Interviewer: The target is a stress protein of the CspA family: MQEGTVKFFNEAKGFGFITPADGSKDIFVHSSGLNTRSIQENDKVVFDVQKSDKGLNAVNVKLA

The starting antibody Fv, numbered sequentially along each chain, is: VH: DVQLVESGGGLVQPGGSRKLSCAASGFTFSKYAMHWVRQAPEMGLEWVAYIQAGNNRQYYGDTVKGRFTISRDNPKNTLFLQMTSLRSEDTAMYYCARELGDMFEPIFSMAYWGQGTSVTVSS VL: NIMLTQSPSSLAVSAGERVTMSCKSTQSLFQKNLKRILLAWYQQKPGQSPKLLIYWASTRASGVPDRFTGSGSGTDFTLTINSVQPEDLAVYYCHQSYDGDTFGGGTKLEIK

A model of the two together, with the target as the first chain:
């Protein structure tokens, strides 16, 4: 479980990025990885990190 | 091999309804956003609708909003376009298309296309 | 709504000639978080489905010959065919995916 802040989220295209609180690189999030209806820029979130064929992505994303 | 095969076209009267299908194979269907694009006779391409990977969020072009519904059945690898309140302006070849990137790689360009199915709206 | 304007609407050239066609967007297509320009080019030969040629404004799709070059930034984009071949007879469409999805009106390329 990590904490972060939403950098941006595009609802129509279903993707965005989260800036982790620990200072690591921004992490990709797809709308399928949200455990909330939506997120937007500057929302505080908690999330897990998953590895896919394309790199790391956030999953189980919830508003903090 | 990625394959997309549209079906369900044909002749329909104005005000009528028609449901198009697109059978997909050769890839993990649920990981990809899917599109419908149409082309009226002797005309250019017009984007119709799109449905996100991994969920059922849908988006529509202004000319079809409120009349058309895009949907998918992931276990059956099938994309649908339910058309209602059809007008003569909806006469076109209808293509389904898959994006180049999957839900973890945001490349929204449509890399794979079916051969299309023709819909004619005429009295 | 983002509109794409393609020009010319049609042109005819001899095989071996260089062809340039334009696509202009009503707003920038640069997505700053992806660091990509969300513009693509498609080729549609007579009686065929569209085929992706170029994505991210300048990246050739797999199997696309080197003679096809995409360029441009901001709102102004160009597709160039350096030495036109007979099989390049087609209509060429630009497409944006920055906000919704929009196709340009197309440029029809004919061989004299």
């Amino acid at each position: 479980m990590q904490e972060g802040t939403v950098k941006f989220f595009n609802e129509a295209k279903g993707f965005g990025f989260i800036t982790p609180a620990d200072g690591s690189k921004d992490i990709f999030v797809h709308s399928s990885g949200l455990n909330t209806r939506s997120i937007q820029e500057n929302d505080k979130v908690v999330f897990d990190v998953q590895k896919s064929d394309k790199g790391l992505n956030a999953v189980n994303v919830k508003l903090a | 091999d990625v394959q997309l095969v549209e079906s369900g076209g044909g002749l329909v009267q104005p005000g009528g309804s028609r449901k198009l299908s697109c059978a997909a194979s050769g890839f993990t269907f649920s990981k990809y956003a899917m599109h419908w694009v149409r082309q009226a006779p002797e005309m250019g391409l017009e984007w119709v609708a799109y449905i996100q990977a991994g969920n059922n969020r849908q988006y529509y072009g202004d000319t079809v909003k409120g009349r058309f519904t895009i949907s998918r059945d992931n276990p059956k690898n099938t994309l649908f376009l339910q058309m209602t309140s059809l007008r003569s302006e909806d006469t076109a070849m209808y293509y389904c298309a898959r994006e180049l990137g999957d839900m973890f790689e945001p490349i929204f360009s449509m890399a794979y296309w079916g051969q299309g199915t023709s819909v004619t709206v005429s009295s | 709504n983002i509109m794409l304007t393609q020009s010319p609407s049609s042109l005819a050239v001899s095989a071996g000639e260089r062809v340039t066609m334009s696509c202009k967007s009503t707003q920038s297509l640069f997505q700053k978080n992806l660091k990509r320009i969300l513009l693509a080019w498609y080729q549609q030969k007579p009686g065929q489905s569209p085929k992706l040629l170029i994505y991210w404004a300048s990246t050739r799709a797999s199997g696309v010959p080197d003679r096809f070059t995409g360029s441009g930034s901001g709102t102004d984009f160009t597709l160039t065919i350096n030495s036109v071949q007979p099989e390049d007879l087609a209509v060429y469409y630009c497409h944006q995916s920055y906000d919704g999805d929009t196709f340009g009106g197309g440029t029809k390329l004919e061989i004299k």

Designer: All structures and binding effects here are computed estimates, untested by experiment.

Interviewer: What happens with H:D102Y + L:N33Y, on the heavy and light chains respectively?

Designer: The predicted effect is positive, making this the current lead. In CDR-H3, H:Y102 trades a salt bridge with the target's K54 for packing against it and a hydrogen bond to D53. In CDR-L1, L:Y33 keeps the target's F8 and F17 and adds K7. A ring plausibly suits that aromatic patch, though either swap could explain the gain.

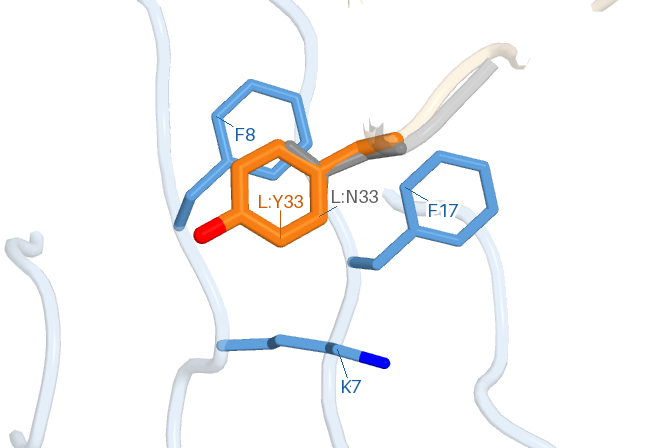
L:N33Y beside K7, F8 and F17, with the old side chain gray, the new one orange and the target's residues blue. These views use one predicted model apiece and draw its polar contacts as dashes; some don't hold up in repeat predictions, and the text doesn't count them.

Interviewer: And H:Y50L + L:L38Q?

Designer: This mutant is predicted to bind better and becomes the current lead. H:50, in CDR-H2, only grazes A12 and K13 before and after, while L:38 makes no lasting contact. Elsewhere, H:Y59 settles against E11 and the L:G100 backbone hydrogen-bonds to K13, so the benefit may be indirect.

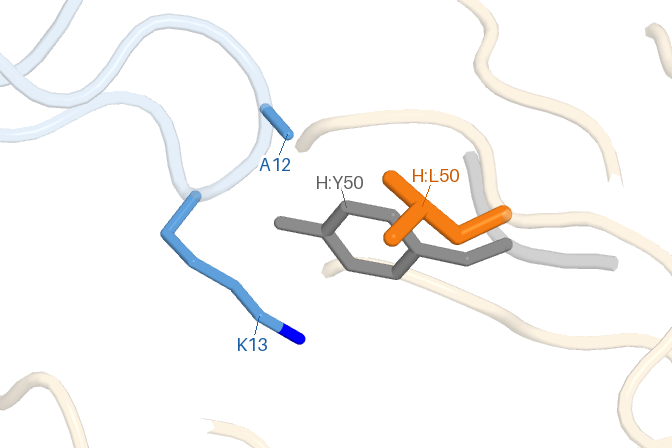
H:Y50L with the target's A12 and K13.

Interviewer: What about H:M103T + L:L34Y?

Designer: Predicted binding is much weaker. The shorter threonine loses methionine's contact with H30, and L:Y34 keeps F15 but loses F17. Hydrogen bonds to R37 and D53 also disappear. The original hydrophobic side chains may fit these rings better.

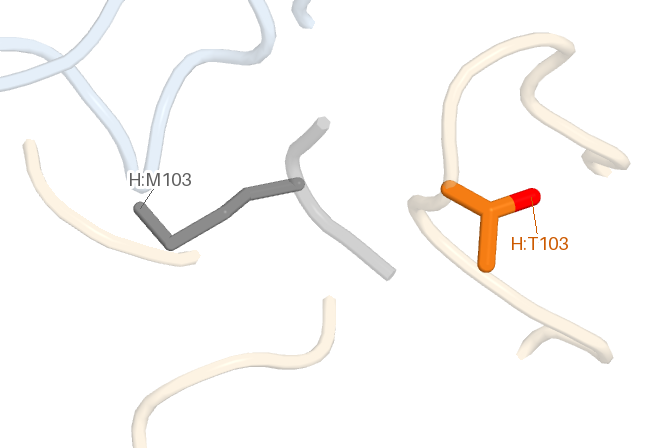
H:M103T, with the old binder overlaid on the new pose and no target residue near enough to draw.

Interviewer: How does H:P106K + H:F108L fare?

Designer: It underperforms badly in silico. H:K106 keeps F28 and adds F15 and a hydrogen bond to the K13 backbone, but H:L108 loses the phenylalanine's contact with F15. Giving up that aromatic pairing, or proline's restraint on CDR-H3, could outweigh the additions.

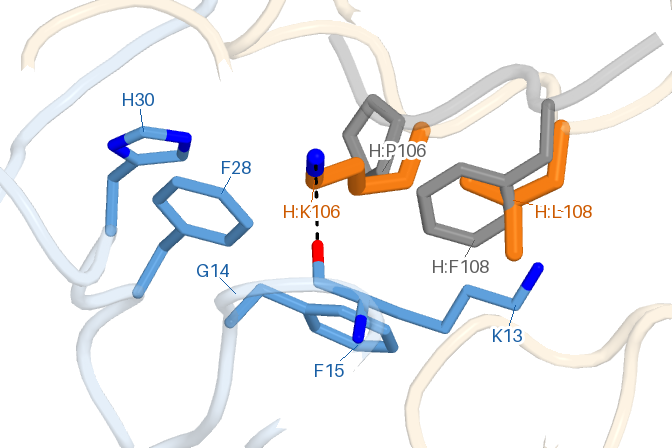
H:P106K + H:F108L amid the target's K13, F15, F28 and H30.

Interviewer: What does H:Y102I + H:F104G + L:G100L do?

Designer: The predicted effect is strongly negative. H:I102 lets go of D53 and K54, and glycine cannot replace the H:F104 ring against H30, S52 and N57. L:L100, in CDR-L3, gains A12, apparently too little to offset removing both rings.

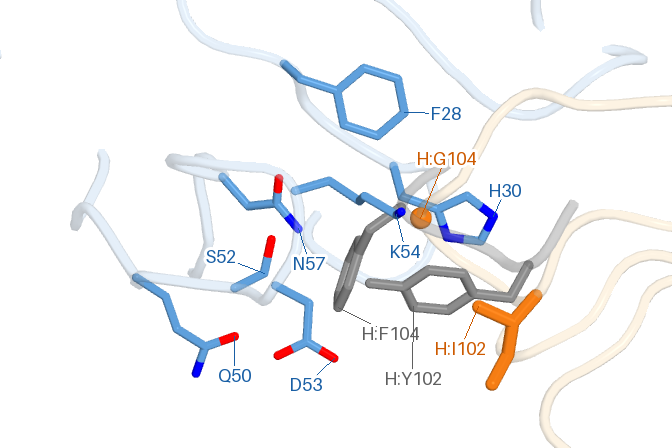
H:F104G + H:Y102I near the target's H30, S52, D53, K54 and N57.

Interviewer: And H:M103Q + H:F104N?

Designer: This mutant is predicted to bind worse. Both positions lose H30. H:N104 instead lies against K54 and G55 and hydrogen-bonds to N57 and the L56 backbone. Polar groups must shed water to form such bonds, so they may repay less than hydrophobic packing.

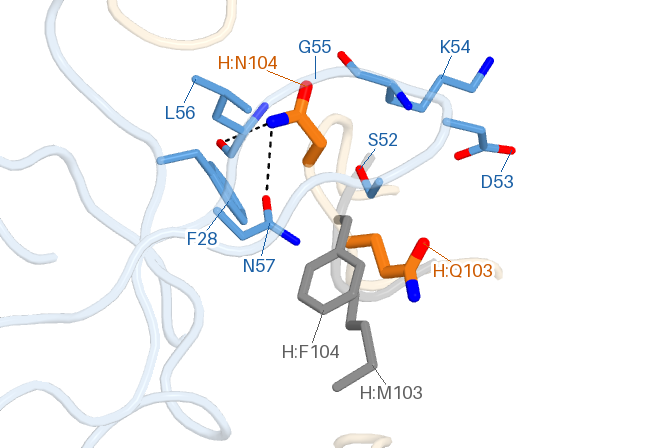
H:F104N + H:M103Q with the target's F28, K54, G55, L56 and N57.

Interviewer: What comes of H:Q52Y + H:Y59G in CDR-H2?

Designer: Predicted binding is far weaker. H:Y52 retains backbone hydrogen bonds to E11 and A12 and reaches K13 and G14, but loses glutamine's bond to S31. H:G59 gives up the tyrosine's hold on E11 and A12. Either loss could matter.

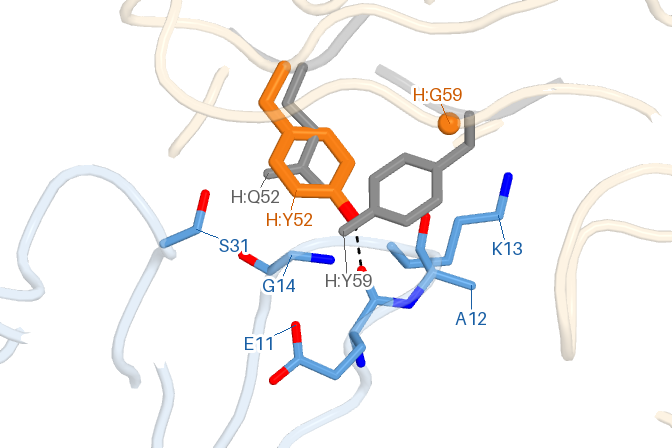
H:Q52Y + H:Y59G beside the target's E11, A12, G14 and S31.

Interviewer: How about H:Y102F + L:G100A?

Designer: Predicted binding is about the same, and the current lead stays. Without the hydroxyl, H:F102 loses the D53 bond and also slips off K54, while L:A100 drops the backbone bond to K13. Those contacts therefore look dispensable.

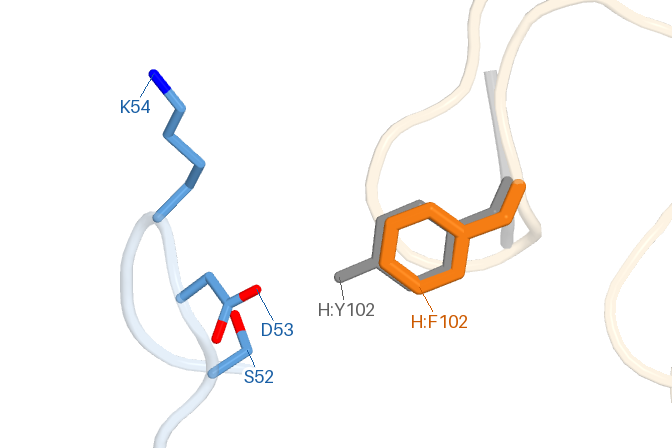
H:Y102F near the target's S52, D53 and K54.

Interviewer: And L:Y33L + L:G100Q?

Designer: The predicted effect is neutral, so neither swap is kept. Leucine covers K7, F8 and F17 as tyrosine does, suggesting that a ring is optional. L:Q100 loses the K13 bond, again without evident cost.

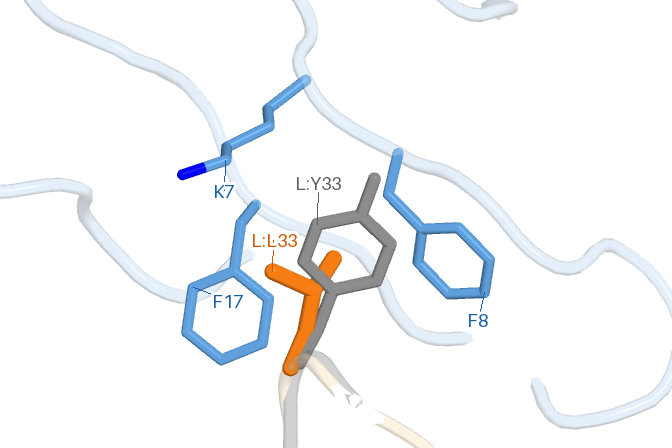
L:Y33L against the target's K7, F8 and F17.

Interviewer: What happens with H:L50W + H:P106Y?

Designer: It underperforms in silico. Tryptophan presses against A12 and K13, and H:Y106 extends beyond F28 to F15, H30 and N57. However, H:Q52 turns to G14 and H30, losing its E11 and A12 backbone bonds, and H:Y59 loses its bond to E11. The added bulk may displace CDR-H2.

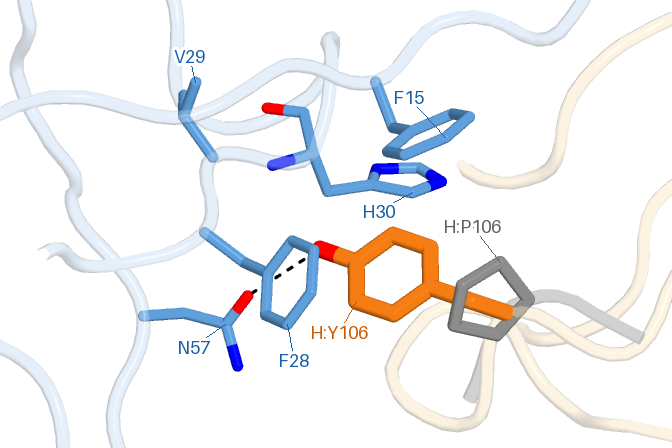
H:P106Y among the target's F15, F28, H30 and N57.

Interviewer: What about L:Y33I + L:Y98R?

Designer: This mutant is predicted to bind much worse. Isoleucine keeps K7, F8 and F17, and L:98, in CDR-L3, merely brushes N10 either way. Nearby, L:Q31 loses F15 and L:L34 loses F17, hinting that one or both swaps unsettle the light-chain loops.

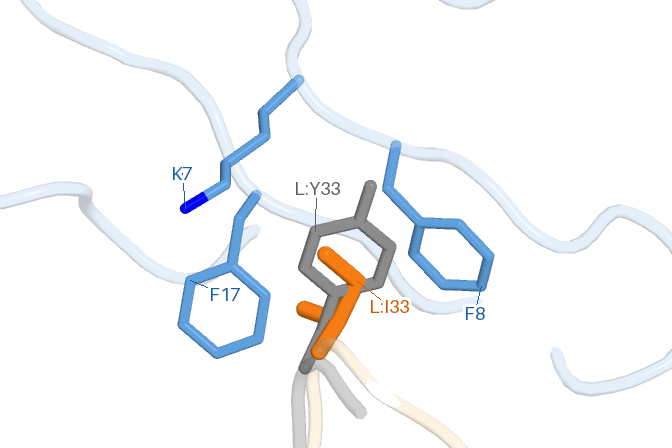
L:Y33I with the target's K7, F8 and F17.

Interviewer: And H:R57G + H:Y102F + H:P106N?

Designer: The predicted effect is heavily negative. Glycine removes arginine's salt bridge with E11 and its bond to the R37 backbone. H:F102 again disengages, while H:N106 keeps F28 and adds F15. Since H:Y102F appeared in a neutral mutant, losing arginine or proline is the likelier cause.

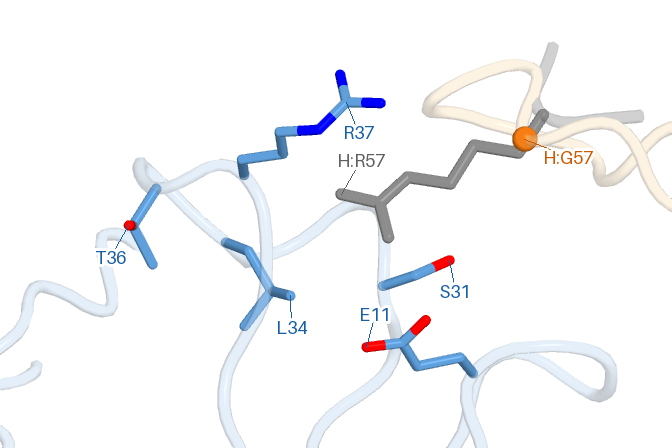
H:R57G near the target's E11, S31 and R37.

Interviewer: How does H:Q52Y + L:Y33V do?

Designer: It underperforms severely in silico. The complex has no reliable modeled arrangement, so I cannot say what replaces glutamine's bonds to E11, A12 and S31 or tyrosine's cover of K7, F8 and F17. Both mutants containing H:Q52Y fare poorly, though neither isolates it.

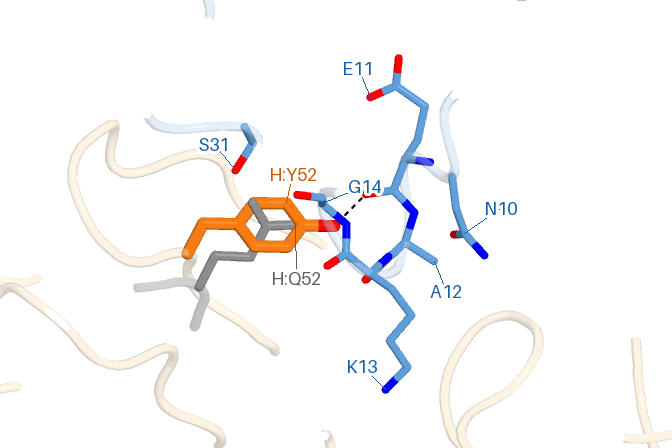
H:Q52Y with the target's E11, A12 and S31.

Interviewer: What does H:R57K + H:Y102D + L:Y33E give?

Designer: Predicted binding is weaker. Lysine preserves arginine's links to E11 and R37. H:D102, however, puts a negative charge near D53, where tyrosine made a hydrogen bond. L:E33 keeps its neighbors but brings a carboxylate against F8 and F17. Repulsion and buried charge are both plausible costs.

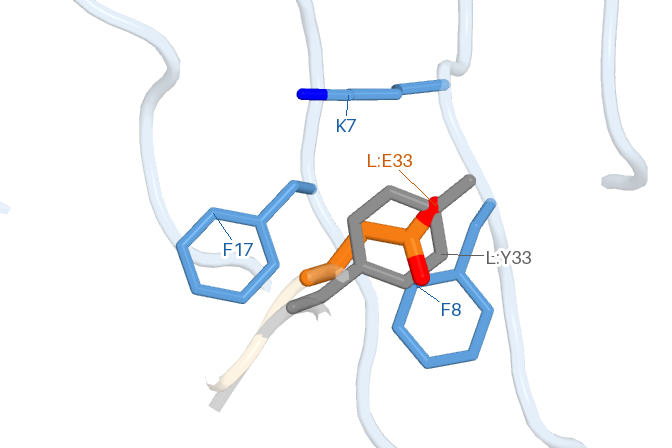
L:Y33E beside the target's K7, F8 and F17.

Interviewer: And H:Y102F + L:D101V?

Designer: The predicted effect is negative. H:F102 keeps K54 but loses D53. Valine breaks the CDR-L3 salt bridge with K13, and CDR-L1 loses contacts with F15 and F17. Given the earlier tolerance of H:Y102F, I suspect the missing aspartate.

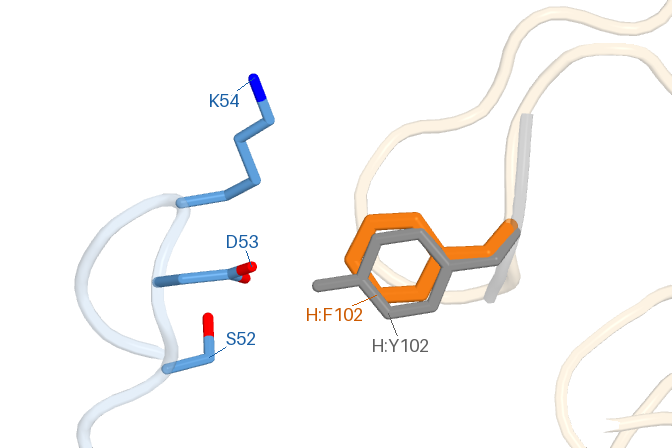
H:Y102F with the target's S52, D53 and K54.

Interviewer: What about H:M103I + L:Y33E?

Designer: This mutant is predicted to bind worse. Isoleucine still meets H30, though neighboring H:F104 no longer does, and glutamate retains K7, F8 and F17. Branching may disturb CDR-H3, or the charge may suit the aromatic patch poorly.

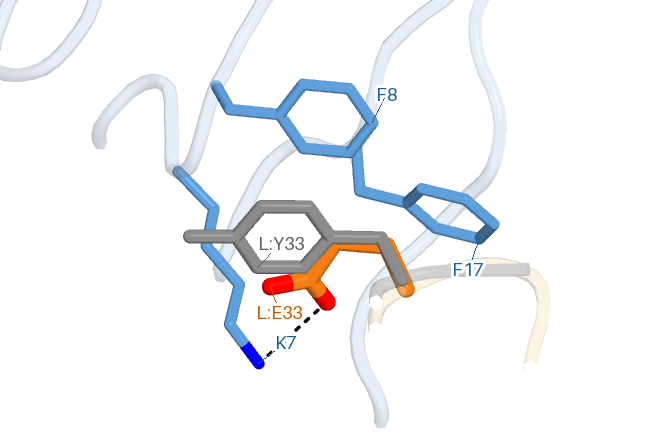
L:Y33E against the target's K7, F8 and F17.

Interviewer: What follows from H:F104K + L:Y98R + L:G100N?

Designer: Predicted binding is much weaker. H:K104 abandons H30, S52 and N57 for K54, another lysine. L:R98 loses even its light touch on N10, while L:N100 keeps the K13 bond. The binder shifts, losing bonds to R37 and D53. The missing ring or the added positive charges could be responsible.

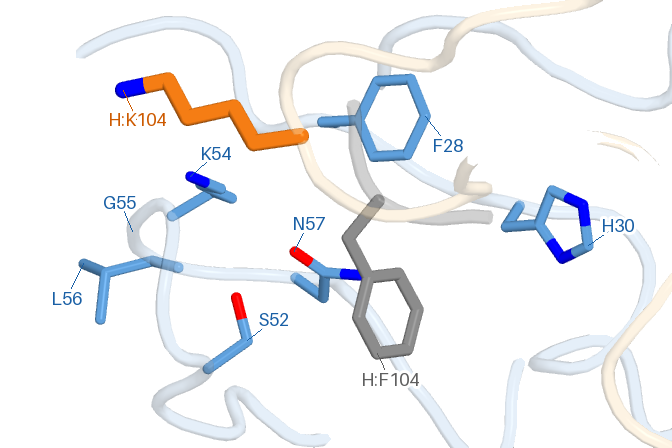
H:F104K near the target's H30, S52, K54 and N57.

Interviewer: And H:N56D + L:Y98L + L:G100V?

Designer: It outperforms the current lead in silico and replaces it. H:56, in CDR-H2, stays off the target. L:L98 turns a glancing contact with N10 into a hydrogen bond through its own backbone, while L:V100 loses the K13 bond and skims A12. CDR-L3 may sit better, but no swap can be credited alone.

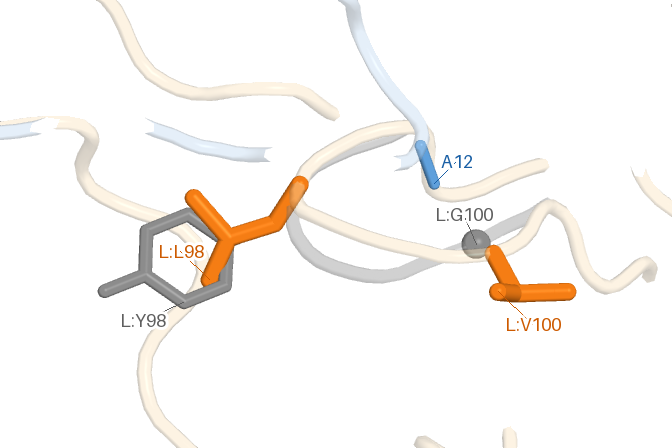
L:Y98L + L:G100V with the target's A12.

Interviewer: Which design is best overall?

Designer: That one, combining H:Y50L + H:N56D + H:D102Y + L:N33Y + L:L38Q + L:Y98L + L:G100V. It is predicted to bind far better than the start, with a confidently modeled interface: VH: DVQLVESGGGLVQPGGSRKLSCAASGFTFSKYAMHWVRQAPEMGLEWVALIQAGNDRQYYGDTVKGRFTISRDNPKNTLFLQMTSLRSEDTAMYYCARELGYMFEPIFSMAYWGQGTSVTVSS VL: NIMLTQSPSSLAVSAGERVTMSCKSTQSLFQKYLKRIQLAWYQQKPGQSPKLLIYWASTRASGVPDRFTGSGSGTDFTLTINSVQPEDLAVYYCHQSLDVDTFGGGTKLEIK

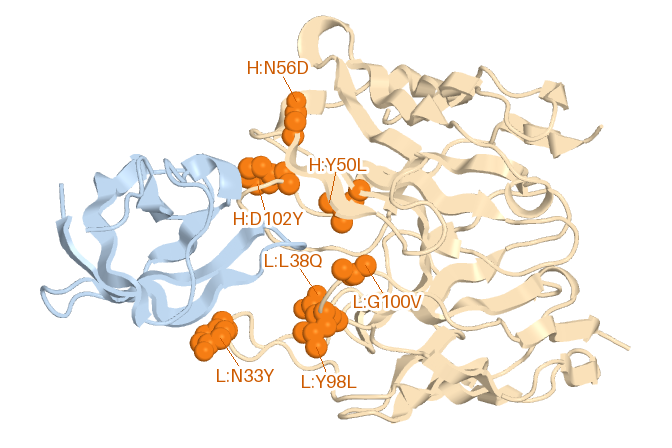
The final complex, with the target pale blue, the binder pale orange and side chains differing from the start as orange spheres.

Interviewer: So what does this target want from a binder?

Designer: The predictions favor hydrophobic cover for its exposed rings: tyrosine or leucine at L:33 over F8 and F17, L:L34 and H:F108 at F15, H:P106 at F28, and H:M103 with H:F104 at H30. Around these, they favor an aromatic H:102 near D53 and K54, and complementary charges: H:R57 for E11, H:E105 for K54 and L:D101 for K13. H:Q52, H:N55 and H:Y59 supply hydrogen bonds to S31 and the backbone around E11.

With the caution that swaps always came in groups, the predictions disfavor small or polar replacements at H:103 and H:104, replacing H:P106, tyrosine at H:52, acids at H:102 or L:33, and arginine at L:98. Extra contacts seem to help little when they cost existing packing or hydrogen bonds.